The target is the GTPase-activating protein rrc-1 from Caenorhabditis elegans.

Target sequence: LELTDLYMRTGKKVPVIVEKCCASIEDQGIVTGIYRQCGIQSNIQRLRAKFDSGAEPDLHEFGQRDIYSVSSLLKQYFRQLPNPLFTYQAYPKLIEAFEKEDSLSEKVESLRFSLETMPEAHYRTAKFLMEHLTRLCKSKSLTDMTSKNLAIVWSPNLFRPPPTLNGADTHLLSGLNVHTAICDFFIENSESLF

Starting antibody Fv, with each chain numbered sequentially: VH: QVQLVQSGSELKKPGASVKVSCKASGYTFTDYYMNWVRQAPGQGLEWMGEIDTNTGEPTYADDFTGRFVFSLDTSVSTAYLQISSLKAEDTAVYYCARDDFYDLGYYFDYWGQGTLVTVSS VL: DIVMTQSPDSLAVSLGERATINCKSSQSVLYESNNKNYLAWYQQKPGQPPKLLIYWASTRESGVPDRFSGSGSGTDFTLTISSLQAEDVAVYYCQQYYDWPTFGQGTKLEIK

The predicted pose of the binder on its target:
């Protein structure tokens, strides 16, 4: 389901699954390798089905036993979005803005402008997620997850090149390194970007 | 206390259908998953799949994705297993068994008494 | 699928003696994140449904006599009956739940 369609159906700009998983991770997920370590597939599938049905599972109780399935579910949610979090439409603008040889302040300004072109649901959800990851970085001594480590595991779930790019496979493959770099930049600078 | 009471044995011909019931009592039906387990004569136990009694969503083991259908009637705290196009190899005892979602373990603390389904020409 | 293999297939033990049943999984059922082994043991007497004995590899279910104990970790597990009683004649199954559940083939326990 598209983020914009979910927003129109529910009136919520940030999906319930995103809000609840992030809260659960900040409560119980300050553990080694959060977002890097995989959960148990059957637990993830059961939990996903609860959310997809509109049920409200108790993530405090669930997370006491398997927080890594909560974090795996959240990554899976973003990976499966029809239009990725940072959208196909904004993707070229975001990459261009990030790769300019500008000062930090100019890079922030250019990225902020491009982020604001995204649909409201995408913008608000991106803000929510990036701020969550920024807060999580404060616990890197306990989690062993720096902003760079989080960007490595998160960027494949957040960015996809538009499917209409022809004959650019080599360039798109080299762009995978830029996905990690831009994701790391977003985590480190979320307050000025959103 | 907790009870899972299944419907009685069935004798069927190949090609027929059967519907086995599992009525729960002594606990809140929608707080637990219901599982179905098959035991062919003289054989071991085989998990067939589950149904979330809260949402109605079934999950089937790979070998049971065709002729087997799980369903519910939550108003009478009952789960059902329907097998269509019965074959001789469907001859088995079928058990229902529950597990608690929040234990995050598929270990089954209560089982129904089992329903023998015999398929012969 | 995680394949569960029990040994022996059948076992005869004298009353009052120790019975040992082994269970091996094709991959580890230890979830390092919570340090729990996702393994259960069941007893099935003739004409009856299975009865849960042990879960998390070593935790006895309520009402199960102290003579039953579970041990092991990772891929190798053992059910031990420390002093066999006549009522312990049954088939015993191990079951993993690290992924979708699978059962061992069963071990038939008889009085020698």
């Amino acid at each position: 389901l598209e983020l914009t369609d979910l927003y129109m159906r529910t009136g919520k700009k940030v999906p319930v699954i995103v809000e609840k998983c992030c809260a659960s991770i900040e409560d119980q997920g300050i553990v080694t390798g959060i977002y890097r370590q995989c959960g148990i597939q059957s637990n993830i599938q059961r939990l996903r089905a609860k959310f997809d049905s509109g049920a409200e599972p108790d993530l405090h109780e669930f997370g006491q036993r398997d927080i890594y399935s909560v974090s795996s579910l959240l990554k899976q949610y973003f990976r499966q979005l029809p239009n990725p979090l940072f959208t196909y439409q904004a993707y070229p603008k975001l990459i261009e803005a990030f790769e300019k040889e500008d000062s930090l302040s100019e890079k922030v300004e250019s990225l902020r402008f491009s982020l604001e072109t995204m649909p409201e649901a995408h913008y608000r959800t991106a803000k929510f997620l990036m701020e969550h990851l920024t807060r999580l970085c404060k616990s890197k001594s306990l989690t062993d997850m720096t902003s760079k480590n989080l960007a490595i595991v998160w960027s494949p779930n957040l960015f996809r090149p538009p499917p209409t790019l022809n004959g650019a496979d080599t360039h798109l493959l080299s762009g995978l390194n830029v996905h990690t770099a831009i994701c790391d930049f977003f985590i480190e600078n979320s307050e000025s970007l959103f | 206390q907790v009870q899972l009471v299944q419907s009685g044995s069935e004798l069927k011909k190949p090609g027929a259908s059967v519907k086995v019931s599992c009525k729960a009592s002594g606990y809140t039906f929608t707080d637990y998953y219901m599982n179905w387990v098959r035991q062919a004569p003289g054989q071991g136990l085989e998990w067939m799949g589950e149904i979330d009694t809260n949402t109605g969503e079934p999950t089937y083991a790979d070998d049971f994705t065709g002729r087997f259908v799980f369903s519910l009637d939550t108003s009478v705290s009952t789960a059902y297993l329907q097998i269509s196009s019965l074959k001789a190899e469907d001859t088995a005892v079928y058990y229902c068994a529950r597990d608690d979602f929040y234990d995050l373990g598929y270990y089954f603390d209560y089982w129904g008494q089992g329903t023998l389904v015999t398929v012969s020409s | 699928d995680i394949v569960m293999t029990q040994s022996p297939d059948s076992l005869a033990v004298s009353l009052g003696e120790r019975a040992t049943i082994n269970c091996k999984s094709s991959q580890s059922v230890l979830y390092e994140s919570n340090n729990k082994n996702y393994l259960a043991w069941y007893q099935q007497k003739p004409g009856q449904p299975p009865k849960l004995l042990i879960y998390w590899a070593s935790t006895r279910e309520s009402g199960v006599p102290d003579r039953f104990s579970g041990s092991g970790s990772g891929t190798d597990f053992t059910l031990t009956i420390s002093s066999l009683q006549a009522e312990d004649v049954a088939v015993y199954y191990c079951q993993q739940y690290y992924d979708w559940p699978t059962f061992g083939q069963g071990t038939k326990l008889e009085i020698k």

All structures and binding effects here are computed, with a model scoring each interface, and none is measured.

Trial 1 combines heavy-chain L104W and Y106V with light-chain K36Q and W100V, and predicted binding is far weaker. In the starting design, heavy-chain L104 in CDR-H3 rests against target F62, R65 and D66, while its neighbor Y106 meets target S42 and hydrogen-bonds to R46. Light-chain W100 covers target S42 and Q45, and light-chain K36 has no stable contact. The variant cannot be placed reliably, so lost aromatic surface and crowding by the new tryptophan are only plausible explanations. The starting sequence remains the working design.

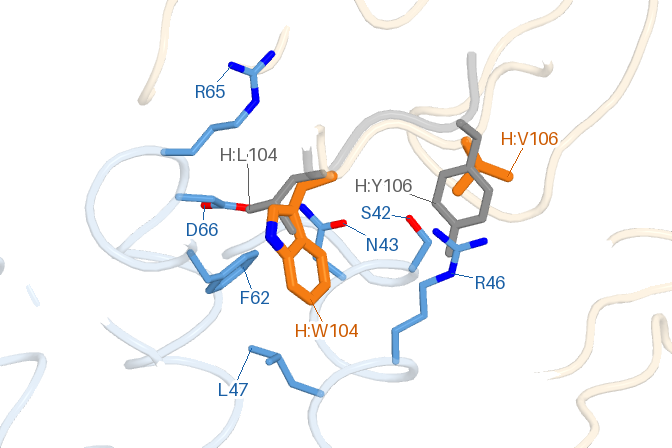
Heavy-chain L104W and Y106V near target S42, R46, F62 and R65, with old side chains in gray, new ones in orange and target residues in blue. Here and below, any dashes link polar atoms that lie close in one sampled model; the description keeps to bonds found in a majority of the models.

Trial 2 makes heavy-chain D52T and Y102N along with light-chain Y31H and S33W. The set is predicted to be severely damaging and is dropped. Beforehand, heavy-chain D52 forms a salt bridge with target K50, and heavy-chain Y102 lies across target D58, E61 and F62. In CDR-L1, light-chain Y31 contacts target G39 and I40 and hydrogen-bonds to D66, while light-chain S33 touches target Y68. Again, no dependable binding mode emerges. Removing a charge, shrinking two tyrosines and enlarging a serine could each contribute.

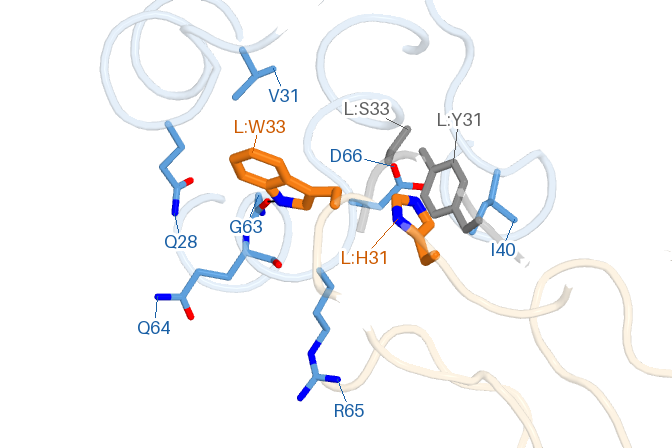
Light-chain S33W and Y31H, with target residues including I40, R65 and D66.

Trial 3 introduces heavy-chain E57K and T59N with light-chain Y97R and D99N, and the result is slightly superior by the score. Heavy-chain K57 in CDR-H2 reaches target A49, where the glutamate had no lasting contact, and heavy-chain position 59 gives up a faint touch on target Q45. In CDR-L3, light-chain R97 now grazes target S42, and light-chain N99 brushes target Q41 and S42 as the aspartate did. These small changes single out no cause. All four edits enter the working design.

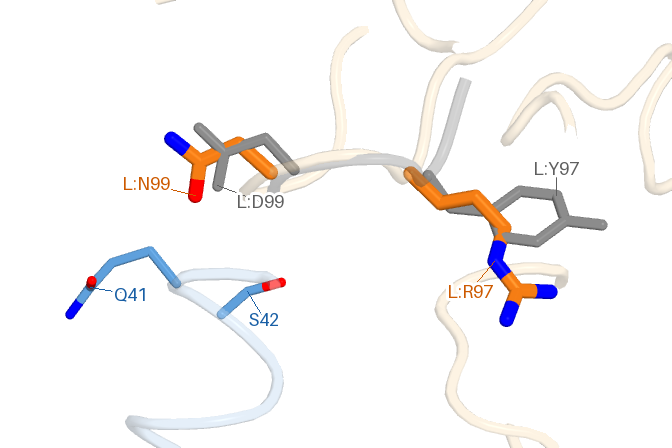
Light-chain D99N and Y97R beside target Q41 and S42.

In trial 4, heavy-chain Y102D joins light-chain Y31E and Y38W. Together they are predicted to destabilize the complex greatly. Heavy-chain D102 has a backbone hydrogen bond to target R65 but loses the tyrosine's contacts with D58, E61 and F62. Light-chain E31 puts a negative charge beside target D66, probably trading a hydrogen bond for repulsion, while light-chain W38 keeps target I40 and adds D66. The antibody also shifts, and heavy-chain D103 loses its salt bridge to target R65. None of the edits is kept.

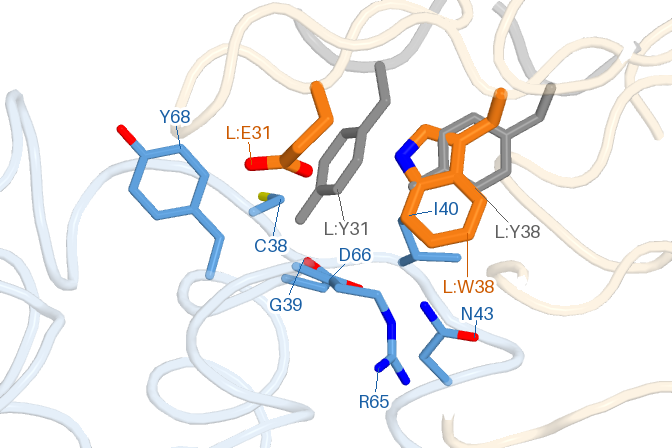
Light-chain Y31E and Y38W, shown with target G39, I40, D66 and Y68.

Trial 5 brings heavy-chain N54D and Y106W together with light-chain E32S, R97Y and P101L. Predicted binding is stronger. Heavy-chain Y106 has no stable contact in the design from trial 3, and the tryptophan regains packing against target S42 and R46. Heavy-chain position 54 only skims target K50 and A55 either way, and none of the three new light-chain residues holds a contact. The recovered packing may outweigh a lost hydrogen bond from light-chain W100 to target Q45, although no edit is isolated. All five carry forward.

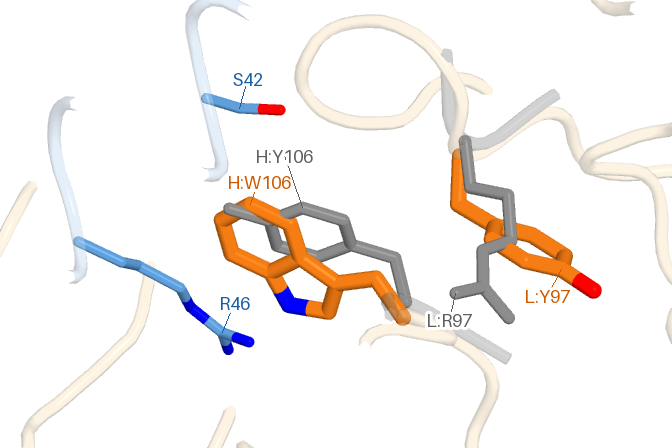
Heavy-chain Y106W and light-chain R97Y with target S42 and R46.

Trial 6 tests heavy-chain N59T alone, and the score is essentially unchanged. Neither side chain engages the target consistently, which may explain why the two small polar residues are interchangeable here. Elsewhere, heavy-chain Y33 loses contact with target K50, and heavy-chain Y102 loses its backbone hydrogen bond to target R65, at no evident cost. The working design keeps the asparagine.

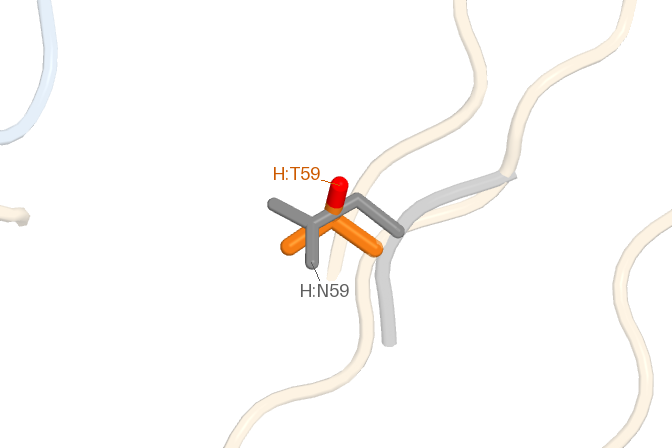
Heavy-chain N59T, with no target residue near enough to draw.

Trial 7 pairs heavy-chain D54N with light-chain N34H and comes out slightly inferior by the score. Heavy-chain position 54 stays at the fringe of target K50 and A55. Light-chain H34 turns a glancing contact with target R65 into a hydrogen bond to its backbone, and also leans on target Y68. Light-chain W100 regains its bond to target Q45, but heavy-chain Y102 loses its backbone bond to target R65. The contacts do not clearly explain the dip, and the pair is set aside.

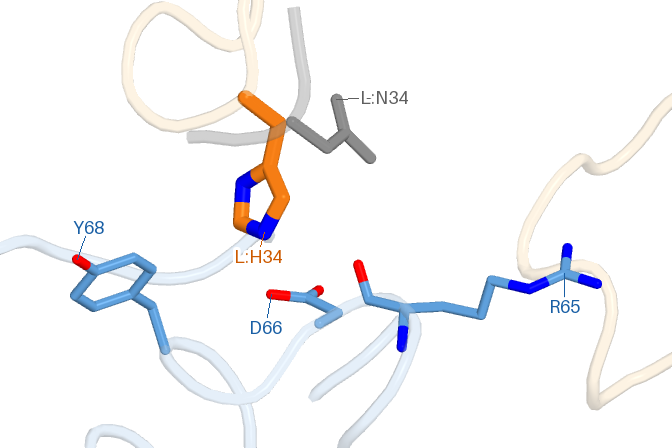
Light-chain N34H near target R65, D66 and Y68.

Trial 8 applies heavy-chain D54N and D103E, which are predicted to be tolerated, with no gain. Position 54 keeps its marginal contacts. Glutamate is one methylene longer than aspartate, and it forms a salt bridge with target R65, which heavy-chain D103 hardly reaches. That benefit may be offset elsewhere: light-chain K36 comes close to the same positive arginine, and heavy-chain Y33 and F101 lose contact with target K50 and L47, respectively. The working design stands.

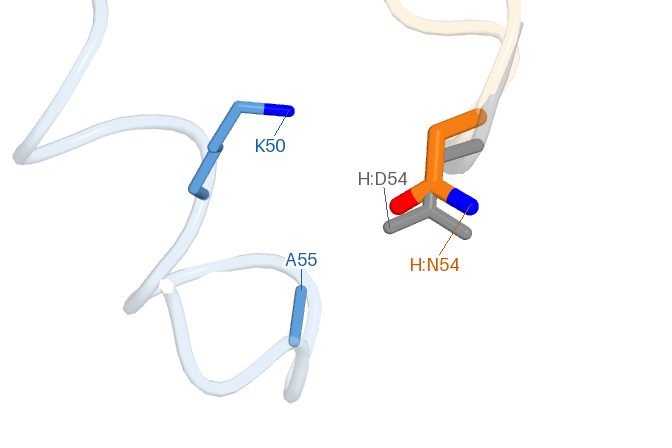
Heavy-chain D54N beside target K50 and A55.

Trial 9 couples heavy-chain D54N with light-chain L101I, leaving predicted binding about the same. The asparagine skims target K50 and A55 like the aspartate, and neither light-chain residue has a steady contact. Heavy-chain W106 gains a hydrogen bond to target N43, while heavy-chain Y33 and F101 lose the same contacts as in trial 8, so the effects may cancel. Neither edit is adopted.

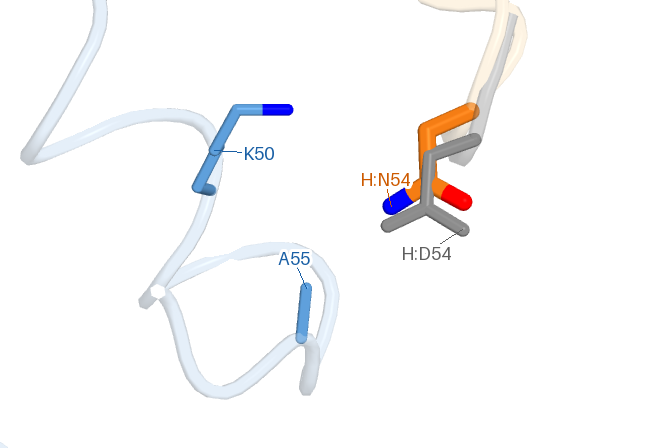
Target K50 and A55 around the heavy-chain D54N edit.

Trial 10 combines heavy-chain D103E and W106Y with light-chain S32E and L101I. This set is predicted to be advantageous. Heavy-chain E103 again turns a faint contact with target R65 into a salt bridge. Heavy-chain Y106 preserves the packing on target S42 and R46, and adds hydrogen bonds to the backbone of S42 and N43 and to the N43 side chain. Tyrosine's ring and hydroxyl seem well suited to this polar stretch of helix.

Neither edited light-chain residue engages the target steadily, though light-chain W100 recovers its hydrogen bond to target Q45. Since heavy-chain Y106 had no stable contact after trial 3, its surroundings probably matter too. All four edits join the working design.

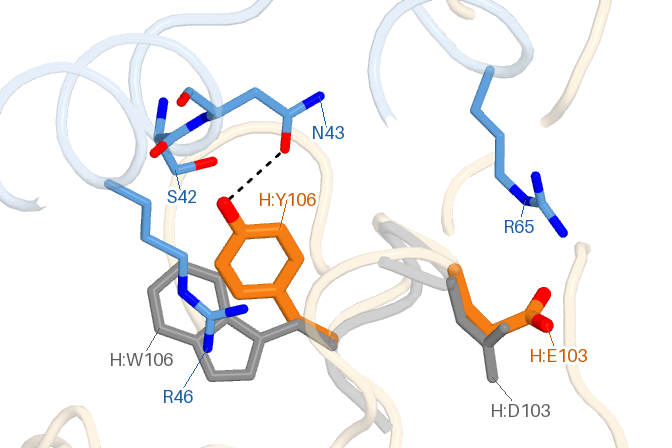
Heavy-chain W106Y and D103E with target S42, N43, R46 and R65.

Trial 11 makes heavy-chain T53P, D54N and E103D, and is level with the working design by the score. Position 53 has no stable contact before or after. Heavy-chain D54 by now forms a salt bridge with target K50, and both this and the bridge from heavy-chain E103 to target R65 fade to slight touches. The contacts do not explain why this costs so little, although salt bridges often yield little net energy when water competes for the charges. The edits are left out.

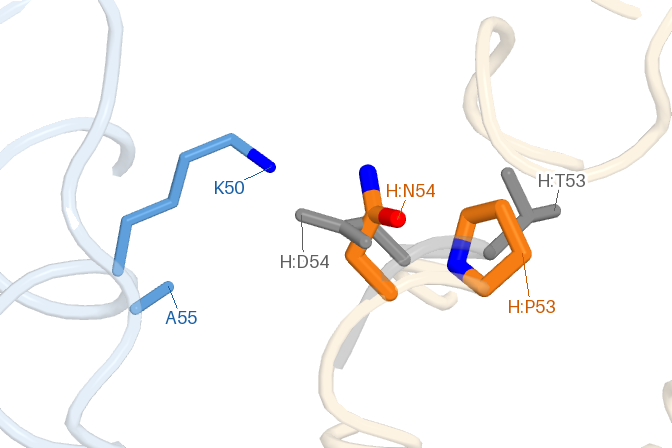
Heavy-chain D54N and T53P near target K50 and A55.

In trial 12, heavy-chain E103D comes with light-chain E32S, and predicted binding hardly moves. The salt bridge to target R65 goes, as does the contact between heavy-chain L104 and target D66, while light-chain position 32 remains unengaged. The variant is not adopted, but it undoes half of trial 10 without a clear penalty. That suggests the other half, heavy-chain W106Y with light-chain L101I, supplies much of that gain.

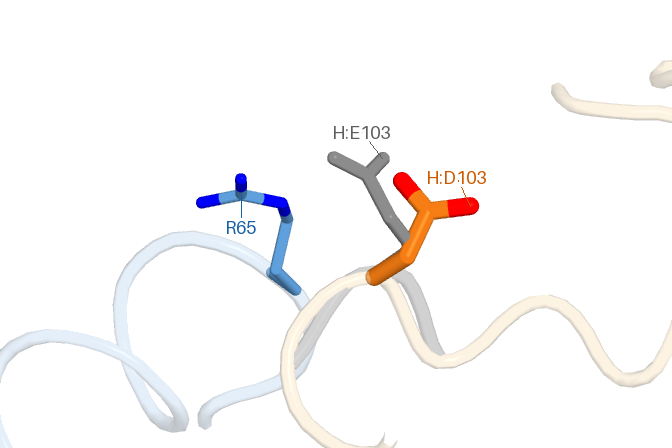
Heavy-chain E103D next to target R65.

Trial 13 pairs heavy-chain N59T and E103D. Predicted binding is slightly weaker. Position 59 has no consistent contact in either form, and the shorter acid again gives up the bridge to target R65 as heavy-chain L104 loses target D66. Each edit is tolerated in other trials, so small costs may be adding up. The working design is retained.

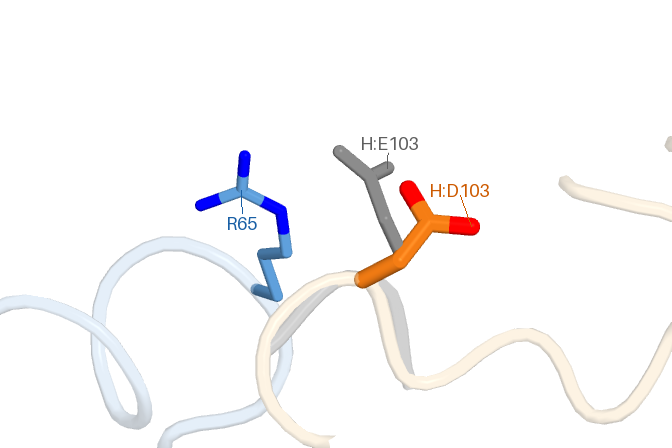
Target R65 and the heavy-chain E103D edit.

Trial 14 tests heavy-chain D54N with E103D, a pair predicted to be neutral. Their salt bridges to target K50 and R65 dwindle to marginal contacts, echoing trial 11 without the proline. Both bridges appear dispensable, perhaps because other heavy-chain residues still hold those target side chains. The working design does not change.

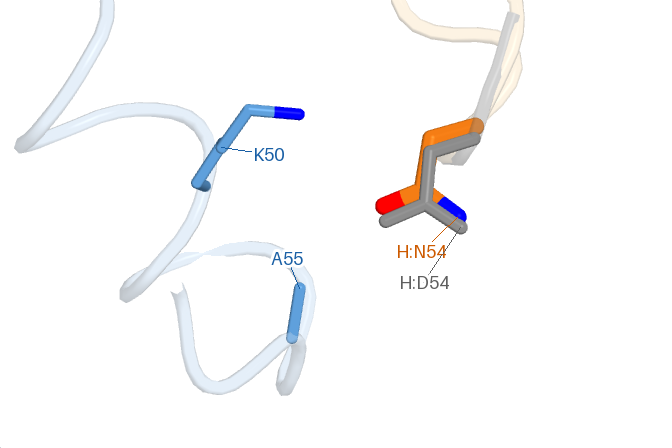
Heavy-chain D54N, shown with target K50 and A55.

The best design is the one from trial 10, with a confidently modelled interface and far stronger predicted binding than the start. Its net edits are heavy-chain N54D, E57K, T59N and D103E, plus light-chain D99N and P101I.

Final sequence: VH: QVQLVQSGSELKKPGASVKVSCKASGYTFTDYYMNWVRQAPGQGLEWMGEIDTDTGKPNYADDFTGRFVFSLDTSVSTAYLQISSLKAEDTAVYYCARDDFYELGYYFDYWGQGTLVTVSS VL: DIVMTQSPDSLAVSLGERATINCKSSQSVLYESNNKNYLAWYQQKPGQPPKLLIYWASTRESGVPDRFSGSGSGTDFTLTISSLQAEDVAVYYCQQYYNWITFGQGTKLEIK

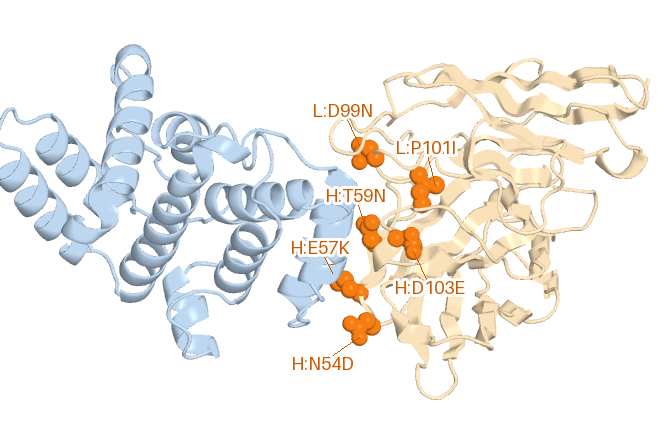
The whole final complex, with the target in pale blue, the binder in pale orange and side chains that differ from the start as orange spheres.

Against this target, the predictions favor acids around the basic helix residues, flanked by aromatic and hydrophobic packing. Heavy-chain E50 and D99 pair with target R46, and heavy-chain D52 with target K50, while heavy-chain Y33 and F101 lie against both. Of these five, only D52 is ever edited, so their case rests mainly on the modelled structure. Further salt bridges from heavy-chain D54 and E103 fit well but appear optional.

The favored packing uses a tyrosine at heavy-chain 102 over target D58, E61 and F62, and a leucine at heavy-chain 104. Heavy-chain 106 suits an aromatic against target S42 and R46, ideally tyrosine accompanied by light-chain I101. Light-chain Y31 and Y38 cover target I40, and light-chain W100 covers target S42 and Q45. The predictions argue against swapping the contacting aromatics for small side chains, placing acids near target D58, E61 or D66, and possibly adding tryptophan bulk at heavy-chain 104 or light-chain 33 and 38. Each of those warnings comes from edits made in groups, so the blame for any single one is uncertain.